The target is a DUF86 domain-containing protein from Methylobacterium: MPFPPSERERAACADMIANAERVARFVAGFTLETFEADERTHFAVVRCLEIISEASRRLSAETRARYPDVPWRQIADAGSVYRHSYHRVTLDIVWLTVHHELPVLVAACRAELDRAPDS

The starting binder is a nanobody: EVQLVESGGGVVQPGGSLRLSCAASGFTFSKHLMSWVRQAPGKGPEWVSSIAGKRDTTMYADSVKGRFTISRDNSKNTLYLQMNSLRPEDTALYYCAKDFWASSLLRRSSQGTLVTVSS

Computed backbone of the complex, before any changes:
């Protein structure tokens, strides 16, 4: 049987959290300068951001409306930029996304996972 | 819908000053970190400056530190960029963004305001 819609969305939230935590581990101990110099790390980080973007597309409009401070449209669209226009993405933009956007997204995903299921 | 409308660009001599404005609507302005981004002809977008909505925490690209000042008026939903000591390399289309996601910074949804610095 397929998962109920609420379980699919909860799995998407869990996927976003897991990849945000993976990014946090990858950049731990780095500065922007050392991040820019470490090609392996910034490719791994960008891949995690792409996965987060894809997982966000699995949320319904109703779920997104509960967290209006999260730029869901921009998150969902970011994956295409990473896949098709990565050469135009500067590493300072990636670094700023990691440090200033992921915490907001994670907080929303955790709030959704802590929300009582609709009854 | 989210709308960002930039103004205040123009032609100035090197060493001159301009003040850019970004009028925002369609979201809770005071809760979002806001950024200025610029794009010179034939170049990719370059992050310029950001300001947090909650505290007056500001960040600047090294190329503009000490010359540009970002500010916001949350009661008017308006973001500002004071540009002093302008140089020819500051010539670009300037636009604002409400987050650091690559889709917001690389696929701008507004027209921007053109700044031309030439003697």
């Amino acid at each position: 049987m397929p998962f109920p819609p609420s379980e699919r969305e909860r799995a998407a939230c869990a996927d976003m959290i897991a990849n945000a935590e993976r990014v946090a581990r990858f950049v731990a101990g780095f500065t922007l300068e050392t991040f820019e110099a470490d090609e392996r790390t910034h490719f791994a980080v960008v891949r995690c951001l792409e996965i987060i973007s894809e997982a966000s597309r699995r949320l319904s409009a109703e779920t997104r409306a509960r967290y209006p401070d999260v730029p869901w449209r921009q998150i969902a669209d970011a994956g295409s930029v990473y896949r098709h226009s990565y050469h135009r993405v500067t590493l300072d933009i990636v670094w700023l996304t990691v440090h200033h956007e992921l915490p907001v997204l994670v907080a929303a995903c955790r709030a959704e996972l802590d929300r009582a299921p609709d009854s | 819908e989210v709308q960002l409308v930039e103004s205040g660009g123009g032609v100035v001599q090197p060493g001159g000053s301009l003040r850019l404005s970004c009028a925002a609507s369609g979201f809770t302005f005071s809760k979002h970190l806001m950024s200025w981004v610029r794009q010179a002809p034939g170049k990719g977008p370059e992050w310029v400056s950001s300001i947090a909505g909650k505290r007056d925490t500001t960040m600047y690209a090294d190329s503009v530190k000490g010359r540009f000042t970002i500010s916001r008026d949350n009661s008017k939903n308006t973001l500002y960029l004071q540009m002093n000591s302008l140089r020819p390399e500051d010539t670009a289309l300037y636009y604002c963004a409400k987050d650091f996601w690559a889709s917001s910074l690389l696929r701008r949804s507004s027209q921007g305001t053109l700044v031309t610095v030439s003697s």

The site is mostly helical. It combines hydrophobic target residues, including Ile75, Val81, Tyr82, Ile93 and Leu96, with charged ones such as Asp69, Arg73, Asp77 and Glu101. Residues are numbered sequentially along each chain, without an antibody scheme. Every structure and outcome here is computed, and none rests on a binding measurement.

What happens on changing arginine 107 to serine, at the end of the binder's CDR3 loop?

Prediction: The design comes out about level with the start. Arginine hydrogen-bonds to the target's Ser80 and leans on Val81, while serine makes no lasting contact, so those interactions seem to add little on balance. The starting sequence remains the working design, the one on which new mutations are made.

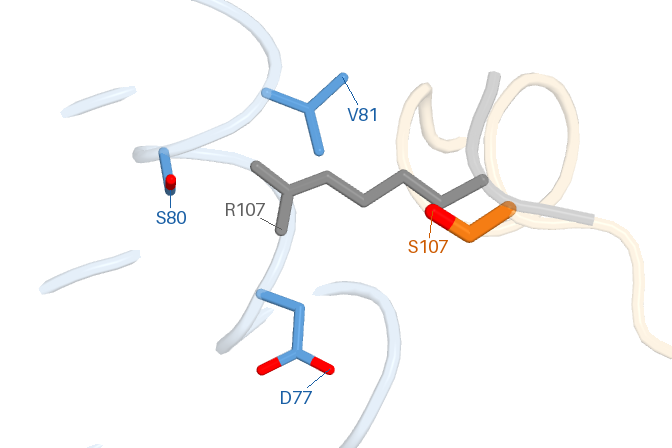
Arginine 107 to serine, with the old side chain in gray, the new one in orange and target residues Asp77, Ser80 and Val81 in blue. Here and below, any dashes link polar atoms that lie close in one sampled model; the text follows the consensus of the predictions, so the two can differ.

What about arginine 107 to glycine?

Prediction: Again there is no real change, and the working design stays. The same arginine contacts disappear, and the binder's Lys31 and His32 sit less snugly against the target's Asp69, at no evident cost.

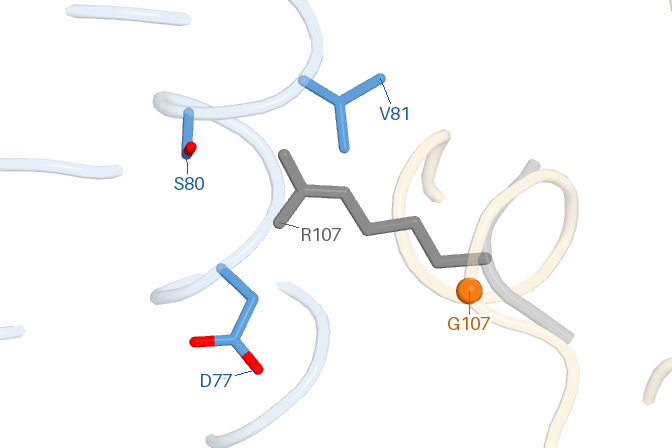
Arginine 107 to glycine, beside target Asp77, Ser80 and Val81.

How do alanine 102 to phenylalanine and leucine 106 to phenylalanine fare together in CDR3?

Prediction: The pair comes out far ahead and enters the working design. Alanine touches the target's Val81 and Tyr82; the ring replacing it also reaches Val89, Thr90, Ile93 and Val94. The binder's Phe106 keeps leucine's contact with target Val81 but loses Arg88. Elsewhere, binder Thr57 meets target His100 as binder Met59 leaves it. Covering more hydrophobic surface plausibly helps, though neither mutation can be credited alone.

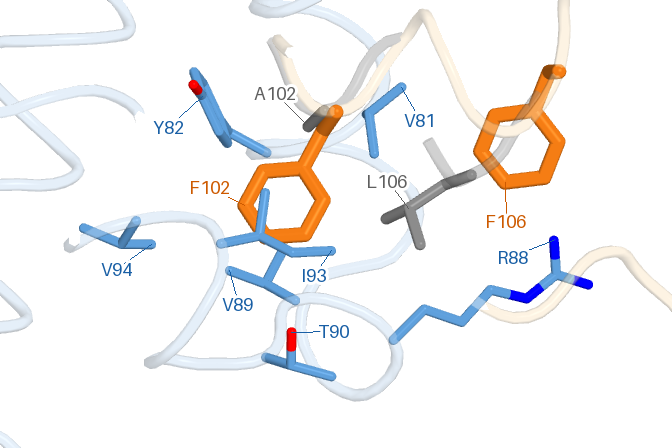
Alanine 102 and leucine 106 to phenylalanine, with target Val81, Tyr82, Arg88 and Ile93.

What follows from threonine 57 to glutamine plus methionine 59 to threonine, in the CDR2 region?

Prediction: This design falls far behind and is dropped. In the working design, threonine rests on the target's His100, and methionine lies against Asp92, Trp95 and Leu96. The mutant cannot be placed reliably on the target, so there are no new contacts to explain the loss.

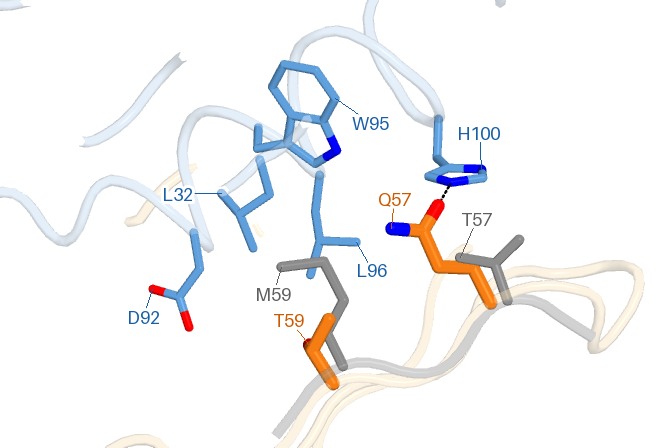
Threonine 57 to glutamine and methionine 59 to threonine, with target Asp92, Trp95, Leu96 and His100.

What does reversing a charge do, with arginine 107 to aspartate?

Prediction: Aspartate comes out ahead and is carried forward. With the phenylalanines in place, the binder's Arg107 lies against the target's Arg73, positive beside positive. Aspartate turns that likely repulsion into a salt bridge, a reasonable explanation for the gain.

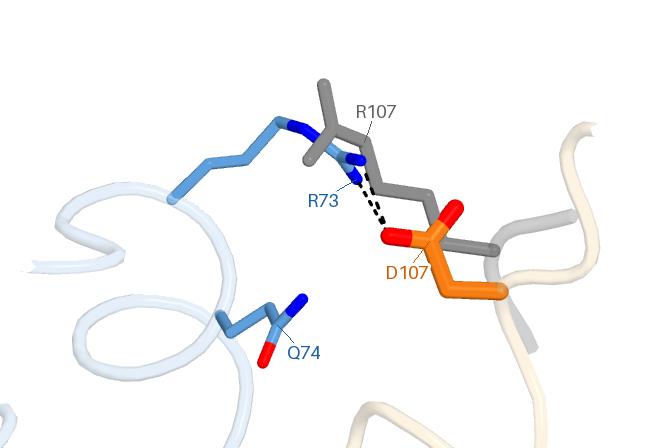
Arginine 107 to aspartate, near target Arg73 and Gln74.

How does the binder respond to methionine 59 to isoleucine with phenylalanine 102 to leucine?

Prediction: It finishes about even, and neither mutation is kept. Isoleucine holds on to the target's Leu96 but loses Trp95. Leucine meets the same target residues as the ring it replaces, Val81, Tyr82, Thr90 and Ile93, suggesting that this patch does not require an aromatic partner.

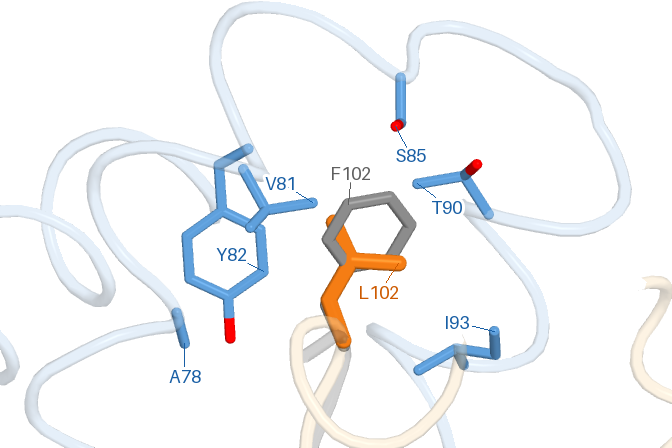
Phenylalanine 102 to leucine, among target Val81, Tyr82, Thr90 and Ile93.

What comes of serine 50 to phenylalanine, on the strand leading into CDR2?

Prediction: The design lands far behind, so serine stays. Serine sits against the target's Leu96, and phenylalanine touches His100 as well. However, the backbone of binder Phe100 loses its hydrogen bond to target Thr97. The bulky ring may disturb the surrounding fit even as it adds contact.

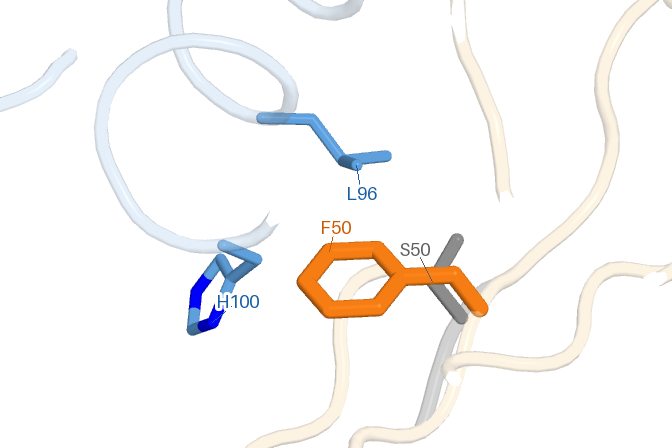
Serine 50 to phenylalanine, with target Leu96 and His100.

And serine 50 to glycine?

Prediction: Glycine also comes out far behind and is discarded. Removing the side chain loses the contact with target Leu96, and binder Leu105 slips off target Ile93. Being small is apparently not enough at this position.

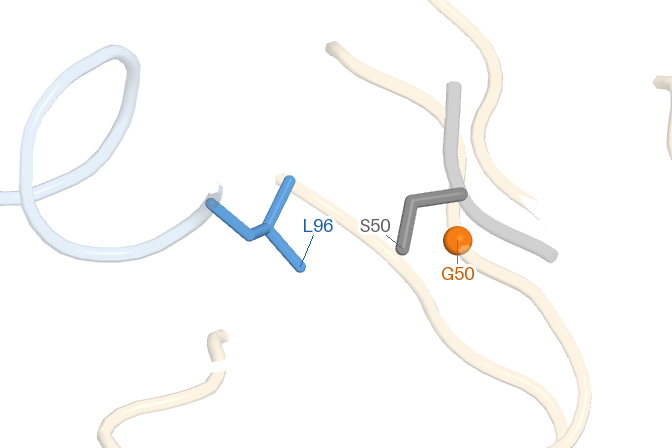
Serine 50 to glycine, beside target Leu96.

What is the effect of tryptophan 101 to proline together with phenylalanine 102 to leucine, in the middle of CDR3?

Prediction: The pair ends up far behind the working design. Tryptophan spreads across the target's Gln74, Ile75, Ala78, Thr97, Glu101, Leu102 and Leu105, whereas proline reaches only Ile93. The new leucine still covers target Val81 and Tyr82 and is tolerated in the earlier pairing, so suspicion falls on proline, which removes a broad surface and constrains the backbone.

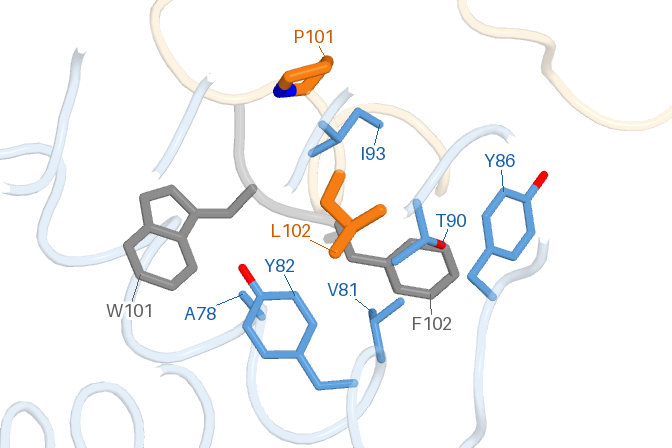
Tryptophan 101 to proline and phenylalanine 102 to leucine, with the old binder overlaid on the new pose near target Ala78, Val81, Tyr82 and Ile93.

Where does serine 103 to aspartate, further along CDR3, leave the design?

Prediction: It comes out behind, and serine is retained. Serine hydrogen-bonds to the backbone of the target's Gln74 and nestles against Asp77 and Ala78. Aspartate gains a salt bridge with target Arg73, but gives up that hydrogen bond and brings its negative charge close to Asp77. The costs appear to outweigh the new bridge.

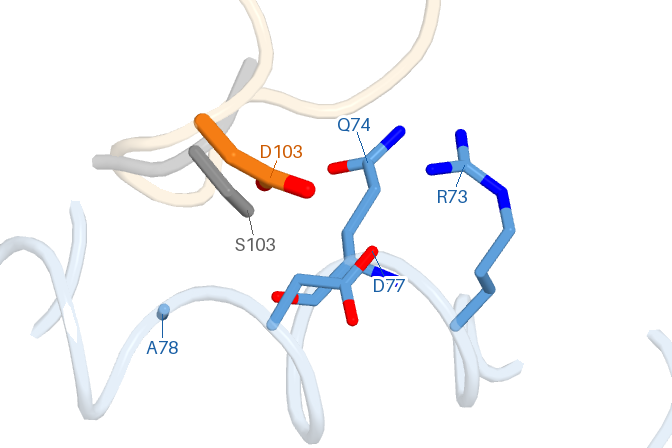
Serine 103 to aspartate, with target Arg73, Gln74, Asp77 and Ala78.

How does serine 50 to valine compare?

Prediction: Valine trails far behind and is set aside. It touches target Leu96 just as serine does, though binder Ser103 loses target Ala78 and binder Ser104 loses its hydrogen bond to target Gln74. These modest shifts do not fully explain so large a drop.

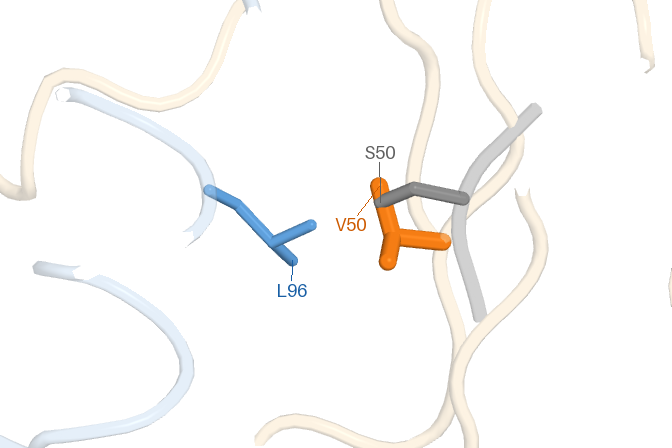
Serine 50 to valine, next to target Leu96.

What about leucine 105 to aspartate combined with aspartate 107 to serine, both late in CDR3?

Prediction: This combination is far behind, and the working design stands. Binder position 105 trades a hydrophobic contact with target Ile93 for a negative charge near target Asp77, while the serine cannot maintain the salt bridge to Arg73. Hydrogen bonds from binder Ser103 and Ser104 to target Gln74 also vanish. Either mutation could be responsible, or both.

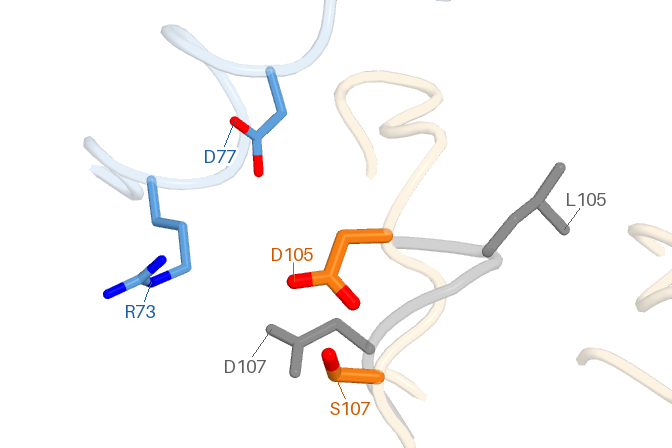
Leucine 105 to aspartate and aspartate 107 to serine, with the old binder overlaid on the new pose near target Arg73 and Asp77.

What happens with an aromatic swap, tryptophan 101 to tyrosine?

Prediction: Tyrosine comes out far behind, so tryptophan remains. The smaller ring keeps the target's Gln74, Ile75 and Thr97, and the residue picks up Pro71 and hydrogen bonds with Glu101. Yet it misses target Ala78, Leu102 and Leu105. New polar contacts seem a poor substitute for tryptophan's hydrophobic reach.

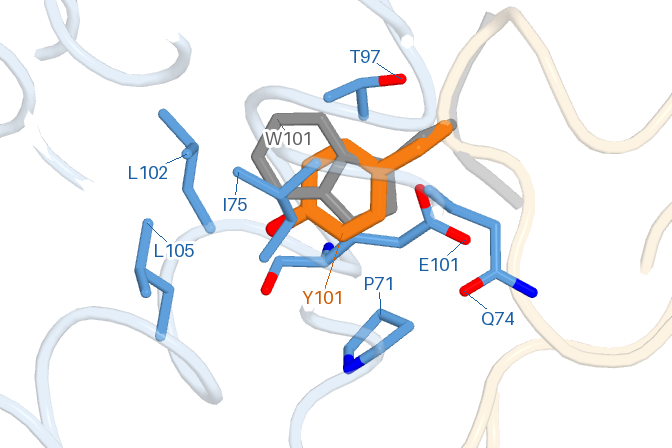
Tryptophan 101 to tyrosine, among target Pro71, Ile75, Glu101, Leu102 and Leu105.

How does phenylalanine 102 to valine fare?

Prediction: Valine moves ahead and joins the working design. It keeps the target's Val81, Tyr82 and Ile93, gives up Thr90, and adds Ala78 and Val89. Next door, binder Ser103 settles against target Gln74. A compact, branched side chain may simply fit this patch more neatly than a ring.

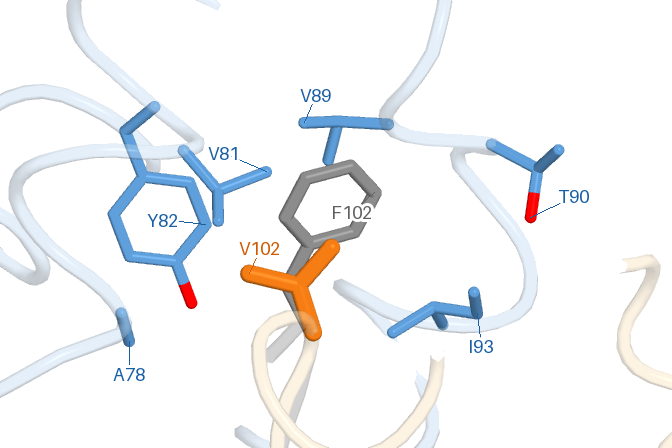
Phenylalanine 102 to valine, with target Ala78, Val81, Tyr82, Val89 and Ile93.

What do lysine 31 to arginine and leucine 33 to asparagine do in the CDR1 loop?

Prediction: The result is roughly a tie, and the pair is not adopted. Arginine preserves the salt bridge to the target's Asp69. Asparagine replaces leucine's nonpolar contacts at target Leu96 and His100 with hydrogen bonds to Glu101 and the His100 backbone, while binder Trp101 loses some reach. Gains and losses may cancel.

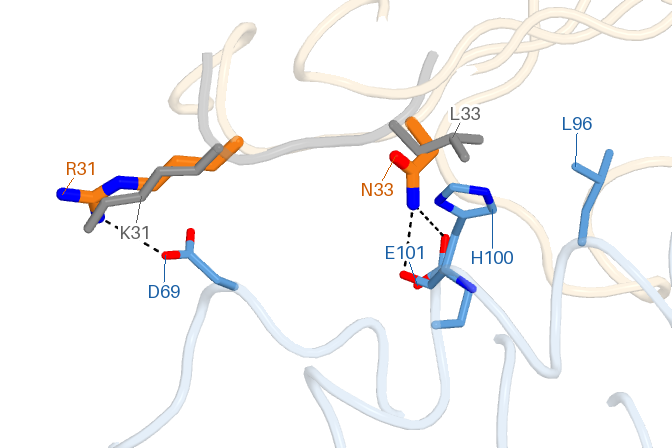
Lysine 31 to arginine and leucine 33 to asparagine, with target Asp69, Leu96, His100 and Glu101.

What results from phenylalanine 100 to lysine, early in CDR3?

Prediction: Lysine comes out behind and is not kept. Both residues touch the target's Ile93 and Leu96 and make a backbone hydrogen bond to Glu101, and lysine adds another to Thr97. A charged, flexible chain probably suits these hydrophobic neighbors less well than a ring. Binder Leu33 also loses touch with target Leu96.

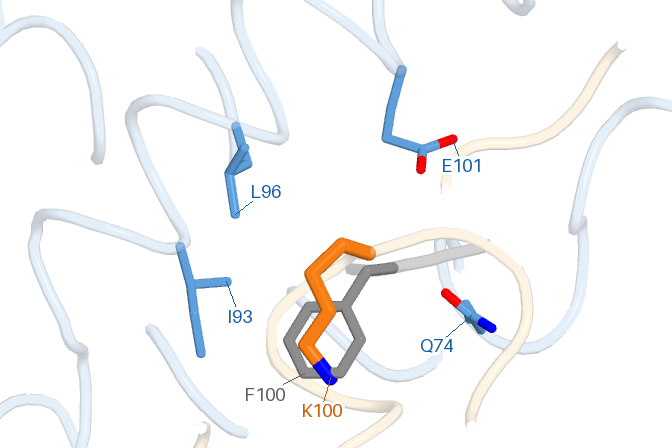
Phenylalanine 100 to lysine, near target Ile93, Leu96 and Glu101.

And phenylalanine 100 to proline?

Prediction: This too falls behind, leaving phenylalanine in place. Proline touches the target's Leu96, Thr97 and Glu101 but not Ile93, and the backbone hydrogen bond shifts from Glu101 to Thr97. Binder Trp47 also parts from target Leu96, so thinner hydrophobic coverage may be the cause.

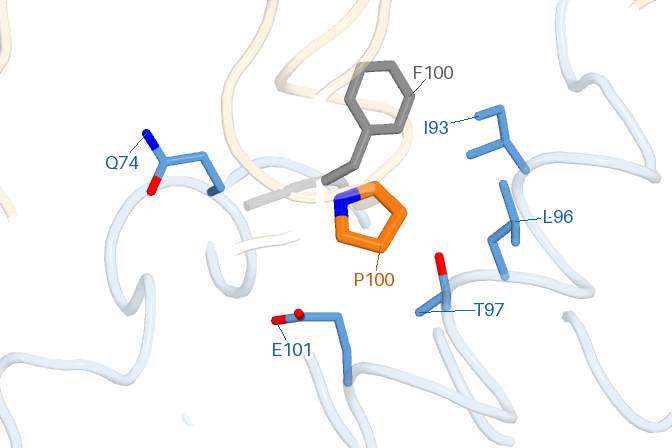
Phenylalanine 100 to proline, with target Ile93, Leu96, Thr97 and Glu101.

What does lysine 31 to arginine do alongside tryptophan 101 to arginine?

Prediction: Together they put the design far behind, and both are dropped. Binder Arg31 keeps the salt bridge to target Asp69. Binder Arg101 forms one with target Glu101 but loses Ala78, Leu102 and Leu105, just as tyrosine does. Since Arg31 also appears in a design that ties, losing tryptophan is the likelier cause.

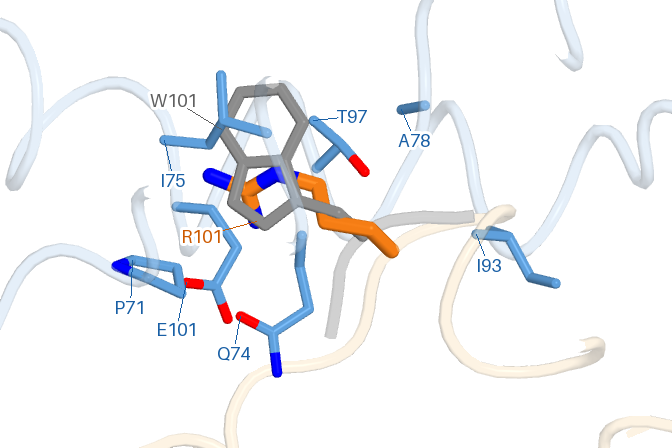
Lysine 31 and tryptophan 101 to arginine, in a close-up of the latter with target Gln74, Ile75, Ala78, Thr97 and Glu101.

The best design overall carries alanine 102 to valine, leucine 106 to phenylalanine and arginine 107 to aspartate. It comes out far ahead of the start in the prediction, with a confidently modelled interface.

Its sequence is: EVQLVESGGGVVQPGGSLRLSCAASGFTFSKHLMSWVRQAPGKGPEWVSSIAGKRDTTMYADSVKGRFTISRDNSKNTLYLQMNSLRPEDTALYYCAKDFWVSSLFDRSSQGTLVTVSS

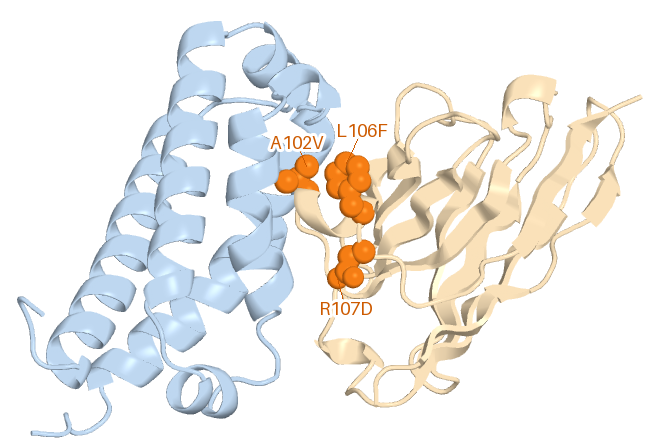
The final complex, with the target in pale blue, the binder in pale orange and the side chains that differ from the start as orange spheres.

The predictions favor a binder with a hydrophobic center in CDR3. Its Trp101 spans the target's Ile75, Ala78, Leu102 and Leu105, and its Phe100 covers target Ile93 and Leu96. At binder position 102, valine is preferred to phenylalanine against target Val81 and Tyr82. The binder's Leu105 and Phe106 extend this surface, although their separate contributions are untested.

Around that center, the favored design matches charges, with binder Asp107 facing target Arg73 and a positive residue at binder position 31 facing target Asp69. Serine is preferred at binder positions 50 and 103. The changes to avoid, on these predictions, are replacing the binder's Trp101 or Ser50, putting lysine or proline at its position 100, pairing glutamine at 57 with threonine at 59, and bringing negative charge close to the target's Asp77.